# Tuning a minibinder against a putative Fusobacterium acetyltransferase

Target, a putative acetyltransferase from Fusobacterium (possibly one domain of it): MNILIREAKIKDFEKMNLLFEELDKYHRINLPHIFKKAKVIGRSLEHIENMCRDENSEIFVAESEGQLLGLAEVIKKKNTPYPLKIDREWIVLDTIIVKKEYRGMGIGNMLFDTILDWTKEKGINRIEVNVYEFNESAILFYEGLGFENFSRIMYLEI

Starting minibinder, 83 residues: GNEEKEYFQGLKDEFLKNFKGMKEDIKKGELTKDEVFERLKMQLQMIATAILEDEDLEEDNKKAFIAEAIALYKKAVEEVRAL

Predicted complex (target, then binder):
């Protein structure tokens, strides 16, 4: 199976949305008090257009024989200047999805390798990801890539 | 239930919103009719796949929603041909 990693194009919109729907279902099942079934599939055309056209963001897709097997969304961030903070830039890995049937084939690593190259081309040496605690497989994937814990969001139900 | 019908109404509303944009793009010369026919077909396929793979929808509703999606698609195709 030959897998190509490339930048997403607007014509990929519908195929990307089937991948997003798979992720959205996963979130709804595991976090039903936070995520609900939307009256749309995936992301709006405006969102996809903005991600593809903004120089500070990108969507990468994994393609084989006209089928999308996965995608990753990345966004360049910088802090608002503030007297007590050092100015910094970093990449947020906002989303990474590999189609369920194609997990365990190294596609996530291929997408991540492309994200590393994109990050380096922008002169940035830091990538951050936010992952929910229920998602043990994603946590293990990121730990295997060398990610370390940076901060925690903790909650108390009363 | 009404919850499933509201969900599908949202899918129809999004289809019509995207279709309105495609018609505007034809008028601006940014899309051809053939490109819009292809996009409409892909939108129908996306909706049908999502409905068929939905484990929470009742089977009778899946059939009805897919039939409505096909009718919506066919009407959109006729509108593009008339432009």
């Amino acid at each position: 199976m030959n897998i190509l990693i490339r930048e997403a194009k607007i014509k990929d919109f519908e195929k990307m949305n089937l991948l997003f729907e798979e992720l959205d279902k996963y979130h709804r099942i595991n976090l039903p008090h936070i995520f609900k079934k939307a009256k749309v599939i995936g992301r709006s055309l405006e969102h996809i257009e903005n991600m593809c056209r903004d120089e500070n963001s990108e969507i990468f897709v994994a393609e084989s024989e006209g089928q999308l097997l996965g995608l990753a969304e990345v966004i360049k961030k910088k802090n608002t200047p503030y007297p007590l903070k050092i100015d910094r830039e970093w990449i947020v890995l906002d989303t990474i999805i590999v189609k369920k049937e194609y997990r365990g084939m190294g596609i996530g690593n291929m997408l991540f390798d492309t994200i590393l190259d994109w990050t380096k081309e922008k002169g940035i040496n830091r990538i951050e990801v936010n992952v929910y605690e229920f998602n043990e497989s994603a946590i293990l994937f990121y730990e295997g890539l060398g990610f370390e814990n940076f901060s925690r969001i903790m909650y108390l139900e009363i | 239930g009404n919850e499933e019908k509201e969900y599908f109404q949202g899918l129809k509303d999004e289809f019509l919103k995207n279709f309105k944009g495609m018609k505007e793009d034809i008028k601006k010369g940014e899309l051809t009719k053939d490109e819009v026919f292809e996009r409409l077909k892909m939108q129908l396929q996306m909706i049908a796949t999502a409905i068929l793979e939905d484990e929470d929808l009742e089977e009778d509703n899946k059939k009805a929603f897919i039939a409505e999606a096909i009718a919506l698609y066919k009407k959109a195709v006729e509108e593009v041909r008339a432009l």

The site combines a target helix bearing Glu14 and Leu18 with a loop bearing Lys37, Lys39, Val40 and Ile41. The binder's first helix lies against that loop, while its second reaches the target helix.

All structures here are computed, and every binding outcome comes from scoring those predicted interfaces, not from measurement. Each mutant is built on and compared with the baseline, the best design so far.

## 1. E14Q+D25L+K28R+R39N

In the binder's first helix, Glu14 rests on target Val40, while Asp25 and Lys28 lack steady partners. Second-helix Arg39 forms a salt bridge with target Glu14. What happens when all four change?

Prediction: The mutant comes out far ahead and becomes the baseline. In a shifted pose, Gln14 hydrogen-bonds to the target backbone at Ile41, and Asn39 does so at Lys11 and Glu14. Leu25 meets target Leu45 and Glu49, and Arg28 pairs with Glu49. Backbone bonding and added packing may both help, but no substitution can be credited alone.

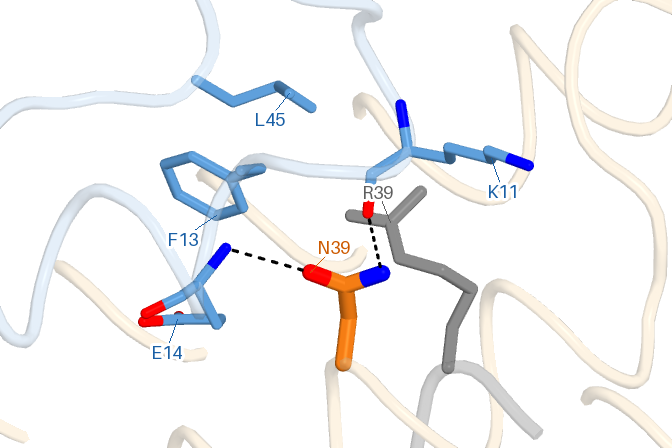
R39N with target Lys11, Phe13, Glu14 and Leu45, showing the old side chain in gray, the new in orange and target residues in blue. The close-ups each come from a single predicted structure, whose polar contacts are dashed; the discussion ignores those that don't recur across predictions.

## 2. K63P

Binder Lys63, in the third helix, makes no lasting contact with the target. Does proline here matter?

Prediction: It is tolerated, and the baseline stands. Binder Asp56 gains a salt bridge to target Lys37, but Pro63 stays out of the interface, probably explaining the neutral result.

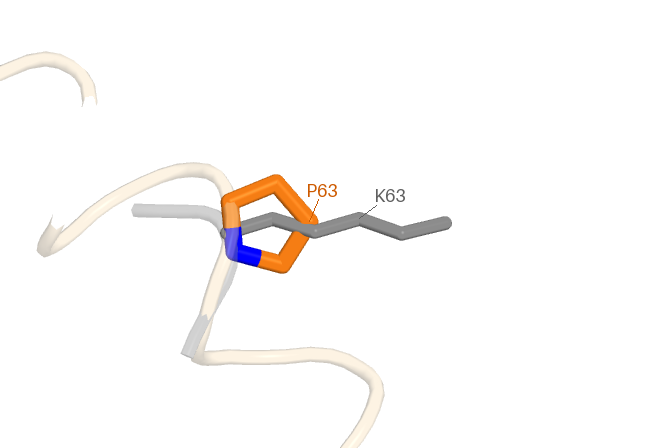
K63P, with no target residue near enough to draw.

## 3. M22F

Binder Met22, in the first helix, leans on target Phe13. How does an aromatic ring fare?

Prediction: Phe22 is predicted to stabilize the complex and is carried forward. It touches both Phe13 and Leu45 of the target, suggesting that the broad ring fills this hydrophobic patch better.

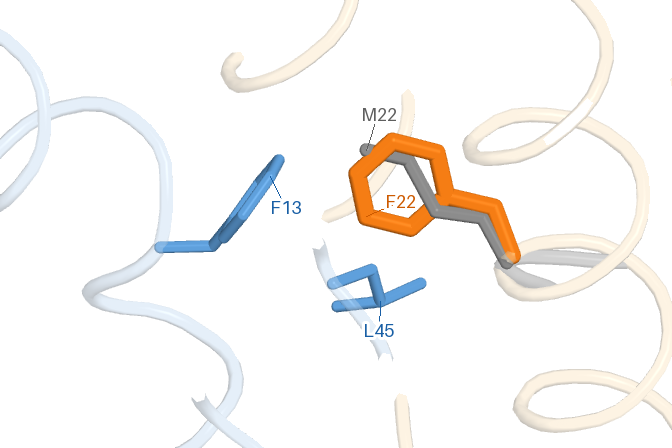
M22F with target Phe13 and Leu45.

## 4. E35Y

Binder Glu35, in the second helix, lies against target Lys11. What does tyrosine do?

Prediction: This mutant falls far behind. Tyr35 hydrogen-bonds to the target backbone at Lys11 and Asp12, but binder Asn39 loses its backbone bonds and binder Asn18 leaves target Phe13. The bulky ring may displace more useful interactions.

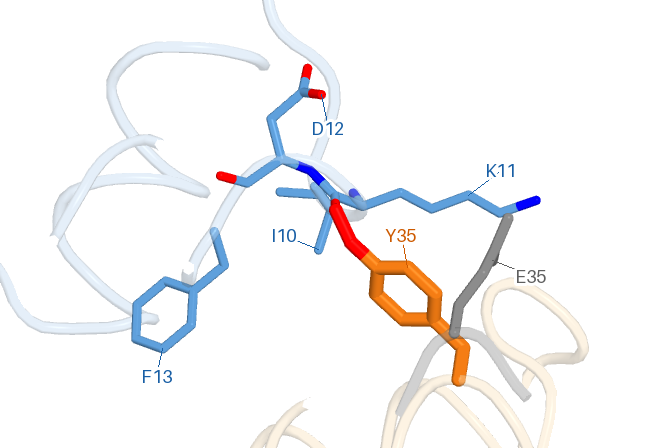
E35Y with target Ile10, Lys11, Asp12 and Phe13.

## 5. L11E

Binder Leu11, in the first helix, touches target Val40 and Ile41 and shares a backbone-to-backbone hydrogen bond with Lys39. What if it becomes acidic?

Prediction: The substitution is expected to destabilize the complex. Glu11 keeps the packing and bonds to the backbone of target Ile41, but the Lys39 bond disappears. Binder Gln14 also loses its hydrogen bond, and Glu6 its salt bridge, so a disturbed hold on the loop is the likely cost.

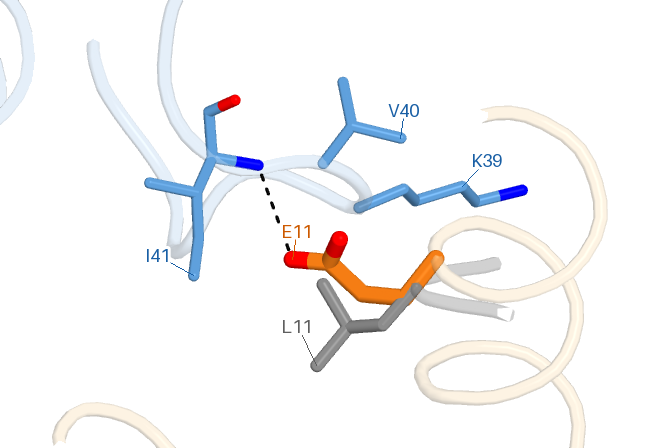
L11E with target Lys39, Val40 and Ile41.

## 6. G10K+L11K+E35N+M46R

Binder Gly10 grazes target Lys39, Leu11 holds the target loop, Glu35 touches target Lys11, and Met46 covers target Asn17, Leu18 and Ile41. What follows from making this face more positive?

Prediction: The combination is severely damaging in the model, and the binder docks differently. Its Lys10 and Lys11 find no steady partners, Asn35 skims target Arg103 and Gly104, and Arg46 engages target Asn109, Phe112, Asp113 and Leu145. The added charge plausibly suits the original lysine-rich site poorly.

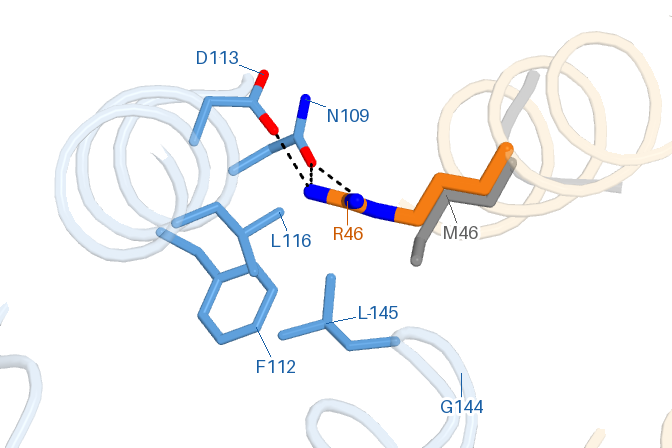
M46R, with the old binder laid onto the new pose, beside target Asn109, Phe112, Asp113 and Leu145.

## 7. N39L

Binder Asn39 hydrogen-bonds to the target backbone at Lys11 and Glu14. How does similarly sized leucine compare?

Prediction: Leucine comes out behind. It still touches target Glu14, but its side chain cannot hydrogen-bond, which probably explains the decline. Binder Asn18 also loses hold of target Leu45.

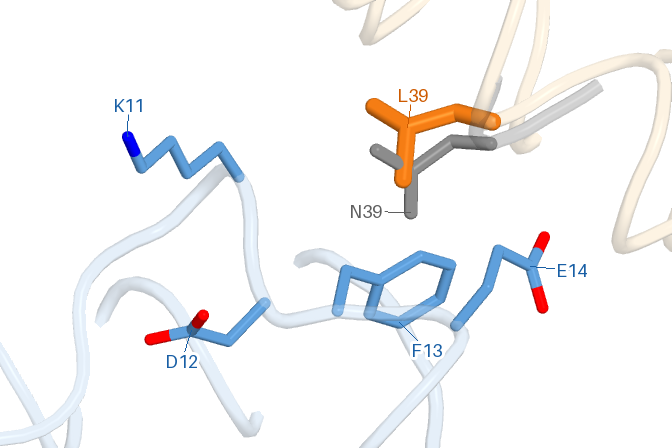
N39L with target Lys11, Asp12, Phe13 and Glu14.

## 8. E6Q

Binder Glu6, early in the first helix, forms a salt bridge with target Lys39. What does removing its charge do?

Prediction: The mutant draws level, leaving the baseline unchanged. Gln6 only brushes Lys39, so the bridge appears to contribute little.

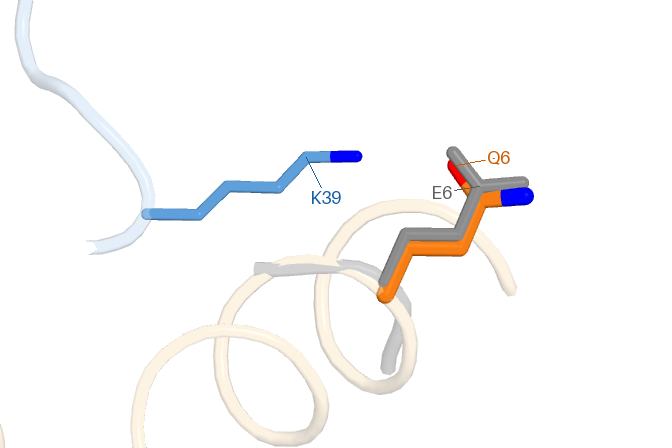
E6Q with target Lys39.

## 9. L11I

Binder Leu11 sits against target Val40 and Ile41, its backbone bonded to Lys39. Does moving the side-chain branch matter?

Prediction: Isoleucine is tolerated but not adopted. It gives up that packing yet keeps the backbone bond. Together with L11E, this suggests that the bond matters more than the packing.

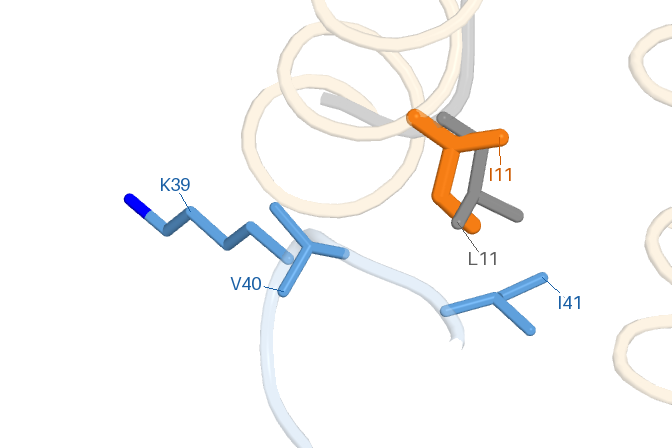
L11I with target Lys39, Val40 and Ile41.

## 10. R28Y

Binder Arg28 pairs with target Glu49 while lying near the like-charged target Arg53. How does tyrosine compare?

Prediction: There is no clear change, and Arg28 stays. Tyr28 has no steady partner, so losing an attraction and a repulsion may roughly cancel.

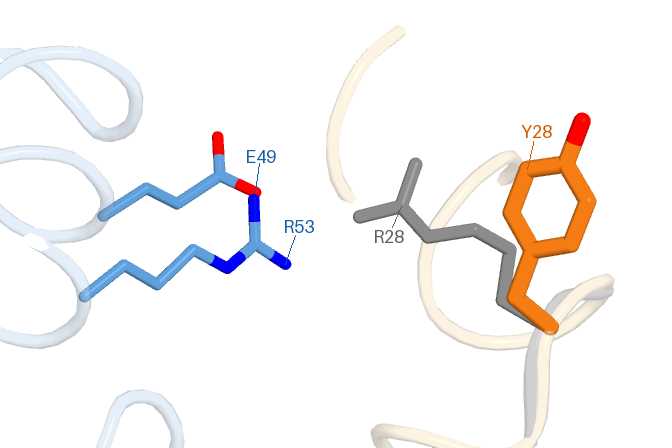
R28Y with target Glu49 and Arg53.

## 11. L25I

Binder Leu25 nestles against target Leu45 and Glu49. What does its isomer do?

Prediction: Isoleucine is predicted to destabilize the complex. It touches the same residues, so the contacts do not explain the result. Branching nearer the backbone may suit this helix less well.

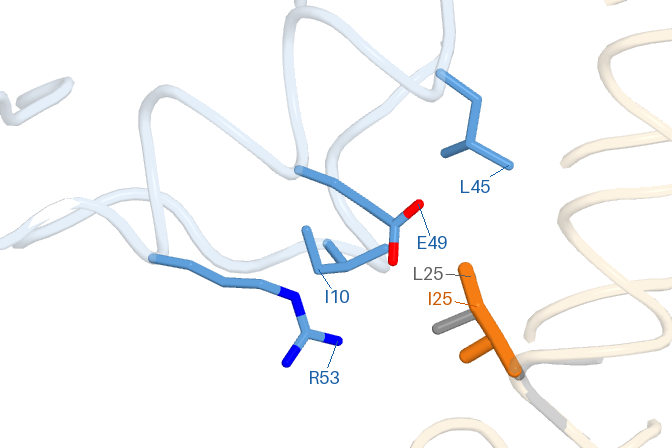
L25I with target Ile10, Leu45, Glu49 and Arg53.

## 12. N39D

Binder Asn39 touches target Glu14 and bonds to the backbone there and at Lys11. What if its amide becomes a carboxylate?

Prediction: The mutant lands far behind. Asp39 loses those bonds and puts negative charge beside target Glu14. Like leucine it lacks a side-chain hydrogen-bond donor, and repulsion may explain its larger penalty.

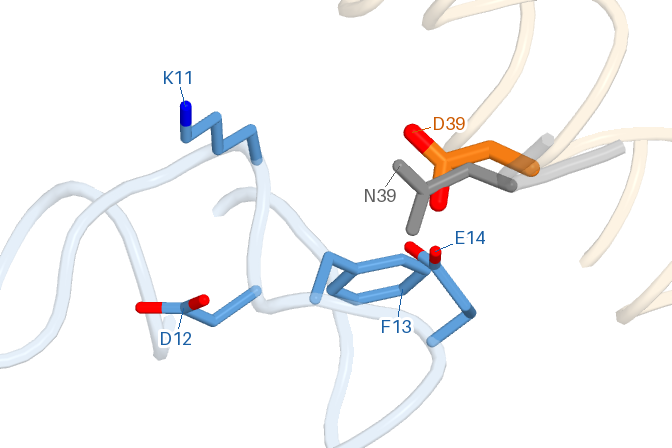
N39D with target Lys11, Asp12, Phe13 and Glu14.

## 13. Q14M+F22M+R28P+E30N

Binder Gln14 bonds to target Ile41, and Phe22 covers target Phe13 and Leu45. Binder Arg28 and loop residue Glu30 pair with target Glu49 and Arg53, respectively. What does replacing them together do?

Prediction: The set is expected to destabilize the complex greatly. Met14 touches target Val40 but lacks the hydrogen bond, Met22 merely grazes target Leu45, and both salt bridges vanish. Proline may also strain the helix, though the individual effects cannot be separated.

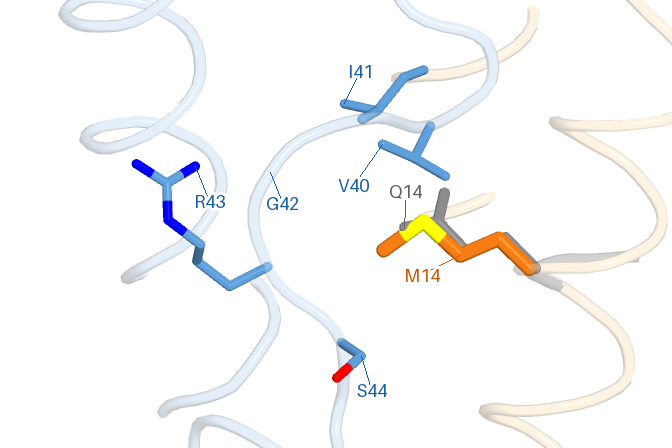
Q14M with target Val40, Ile41, Gly42, Arg43 and Ser44.

## 14. E6D

Binder Glu6 pairs with target Lys39. How does a shorter acid fare?

Prediction: It ties with the baseline, which is retained. Asp6 rests against Lys39 and keeps the salt bridge, consistent with a permissive position.

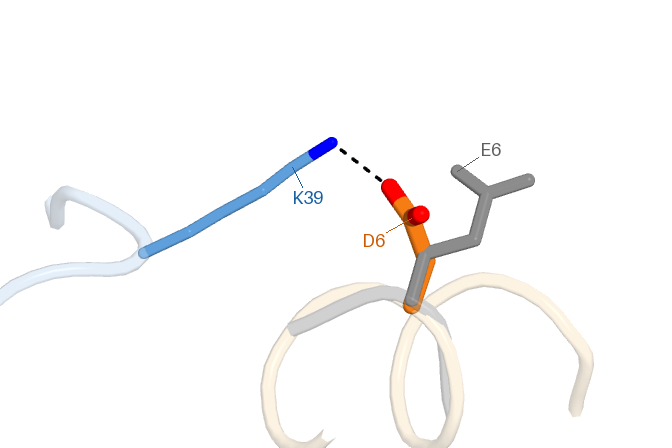
E6D with target Lys39.

## 15. Q14E+F19L+F22M+R28K

Binder Gln14 bonds to target Ile41, Phe22 contacts target Phe13 and Leu45, and Arg28 pairs with target Glu49. Binder Phe19 has no steady target partner. What do these conservative-looking swaps do?

Prediction: Together they come out behind. Binder Glu14 lacks the hydrogen bond, Met22 scarcely reaches target Leu45, and Lys28 loses the bridge while remaining near target Arg53. Leu19 stays out of contact. The earlier M22F result suggests that losing the ring accounts for some of the cost.

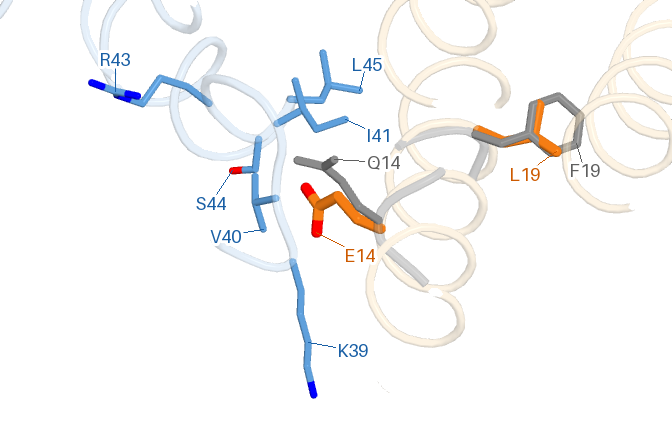
Q14E+F19L with target Lys39, Val40, Ile41, Arg43, Ser44 and Leu45.

## 16. Q43M

Binder Gln43, in the second helix, touches and hydrogen-bonds to target Glu14. What happens with nonpolar methionine?

Prediction: Met43 is predicted to be advantageous and joins the baseline. It lies against target Glu14 without the hydrogen bond, while binder Met46 gains contact with that glutamate and leaves target Ile41. Packing along the glutamate's carbon chain may outweigh the lost bond.

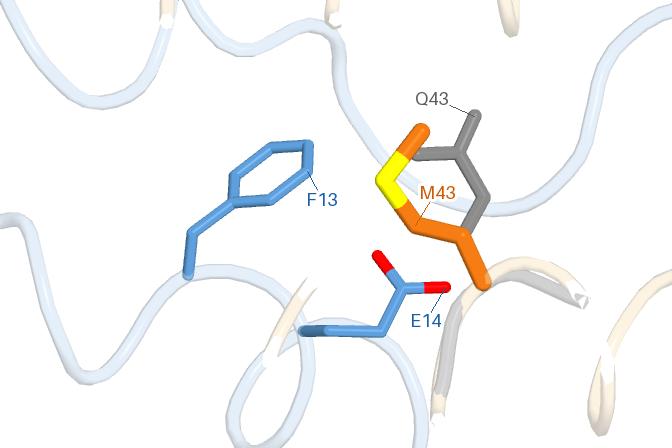
Q43M with target Phe13 and Glu14.

## 17. N18D+N39Q+M46A+K63P

Binder Asn18 contacts target Phe13 and Leu45, Asn39 bonds to the target backbone, and Met46 spans target Glu14, Asn17, Leu18 and Glu21. Binder Lys63 is outside the interface. How does this combination fare?

Prediction: It comes out behind. Gln39 preserves the backbone bonds and Pro63 remains unengaged, but Asp18 loses target Phe13 and Ala46 touches only target Ile41. Reduced packing on the target helix is a plausible cause, though it is not isolated here.

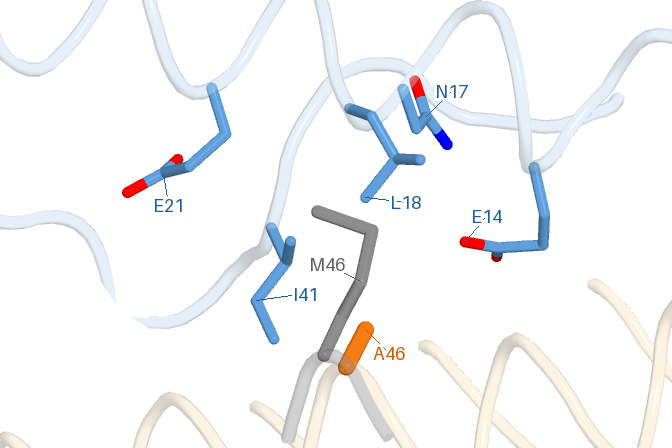
M46A with target Glu14, Asn17, Leu18, Glu21 and Ile41.

## What this target wants from a binder

The best design is mutant 16, carrying E14Q+M22F+D25L+K28R+R39N+Q43M. It comes out far ahead of the start in the prediction, with a confidently modelled interface.

Final sequence: GNEEKEYFQGLKDQFLKNFKGFKELIKRGELTKDEVFENLKMMLQMIATAILEDEDLEEDNKKAFIAEAIALYKKAVEEVRAL

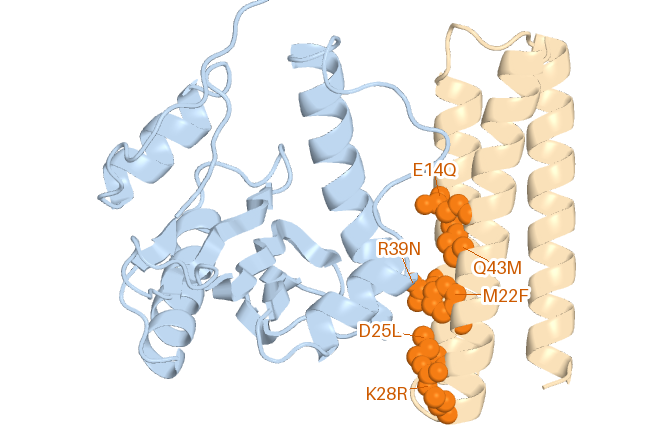
The final complex, with the target pale blue, the binder pale orange and side chains that differ from the start as orange spheres.

The predictions favor hydrogen bonds to the target backbone, made by neutral amides at binder positions 14 and 39 and by the main chain at position 11, where leucine or isoleucine serves. They also favor well-fitted nonpolar side chains: Phe22 against target Phe13 and Leu45, Leu25 beside it, and methionines at 42, 43 and 46 along the target helix bearing Glu14 and Leu18. Of those methionines, only Met43 is tested alone.

The salt bridges from binder positions 6 and 28 appear individually dispensable. The predictions argue against leucine or especially aspartate at 39, tyrosine at 35, isoleucine at 25, glutamate at 11, and adding several positive charges to the binding face at once.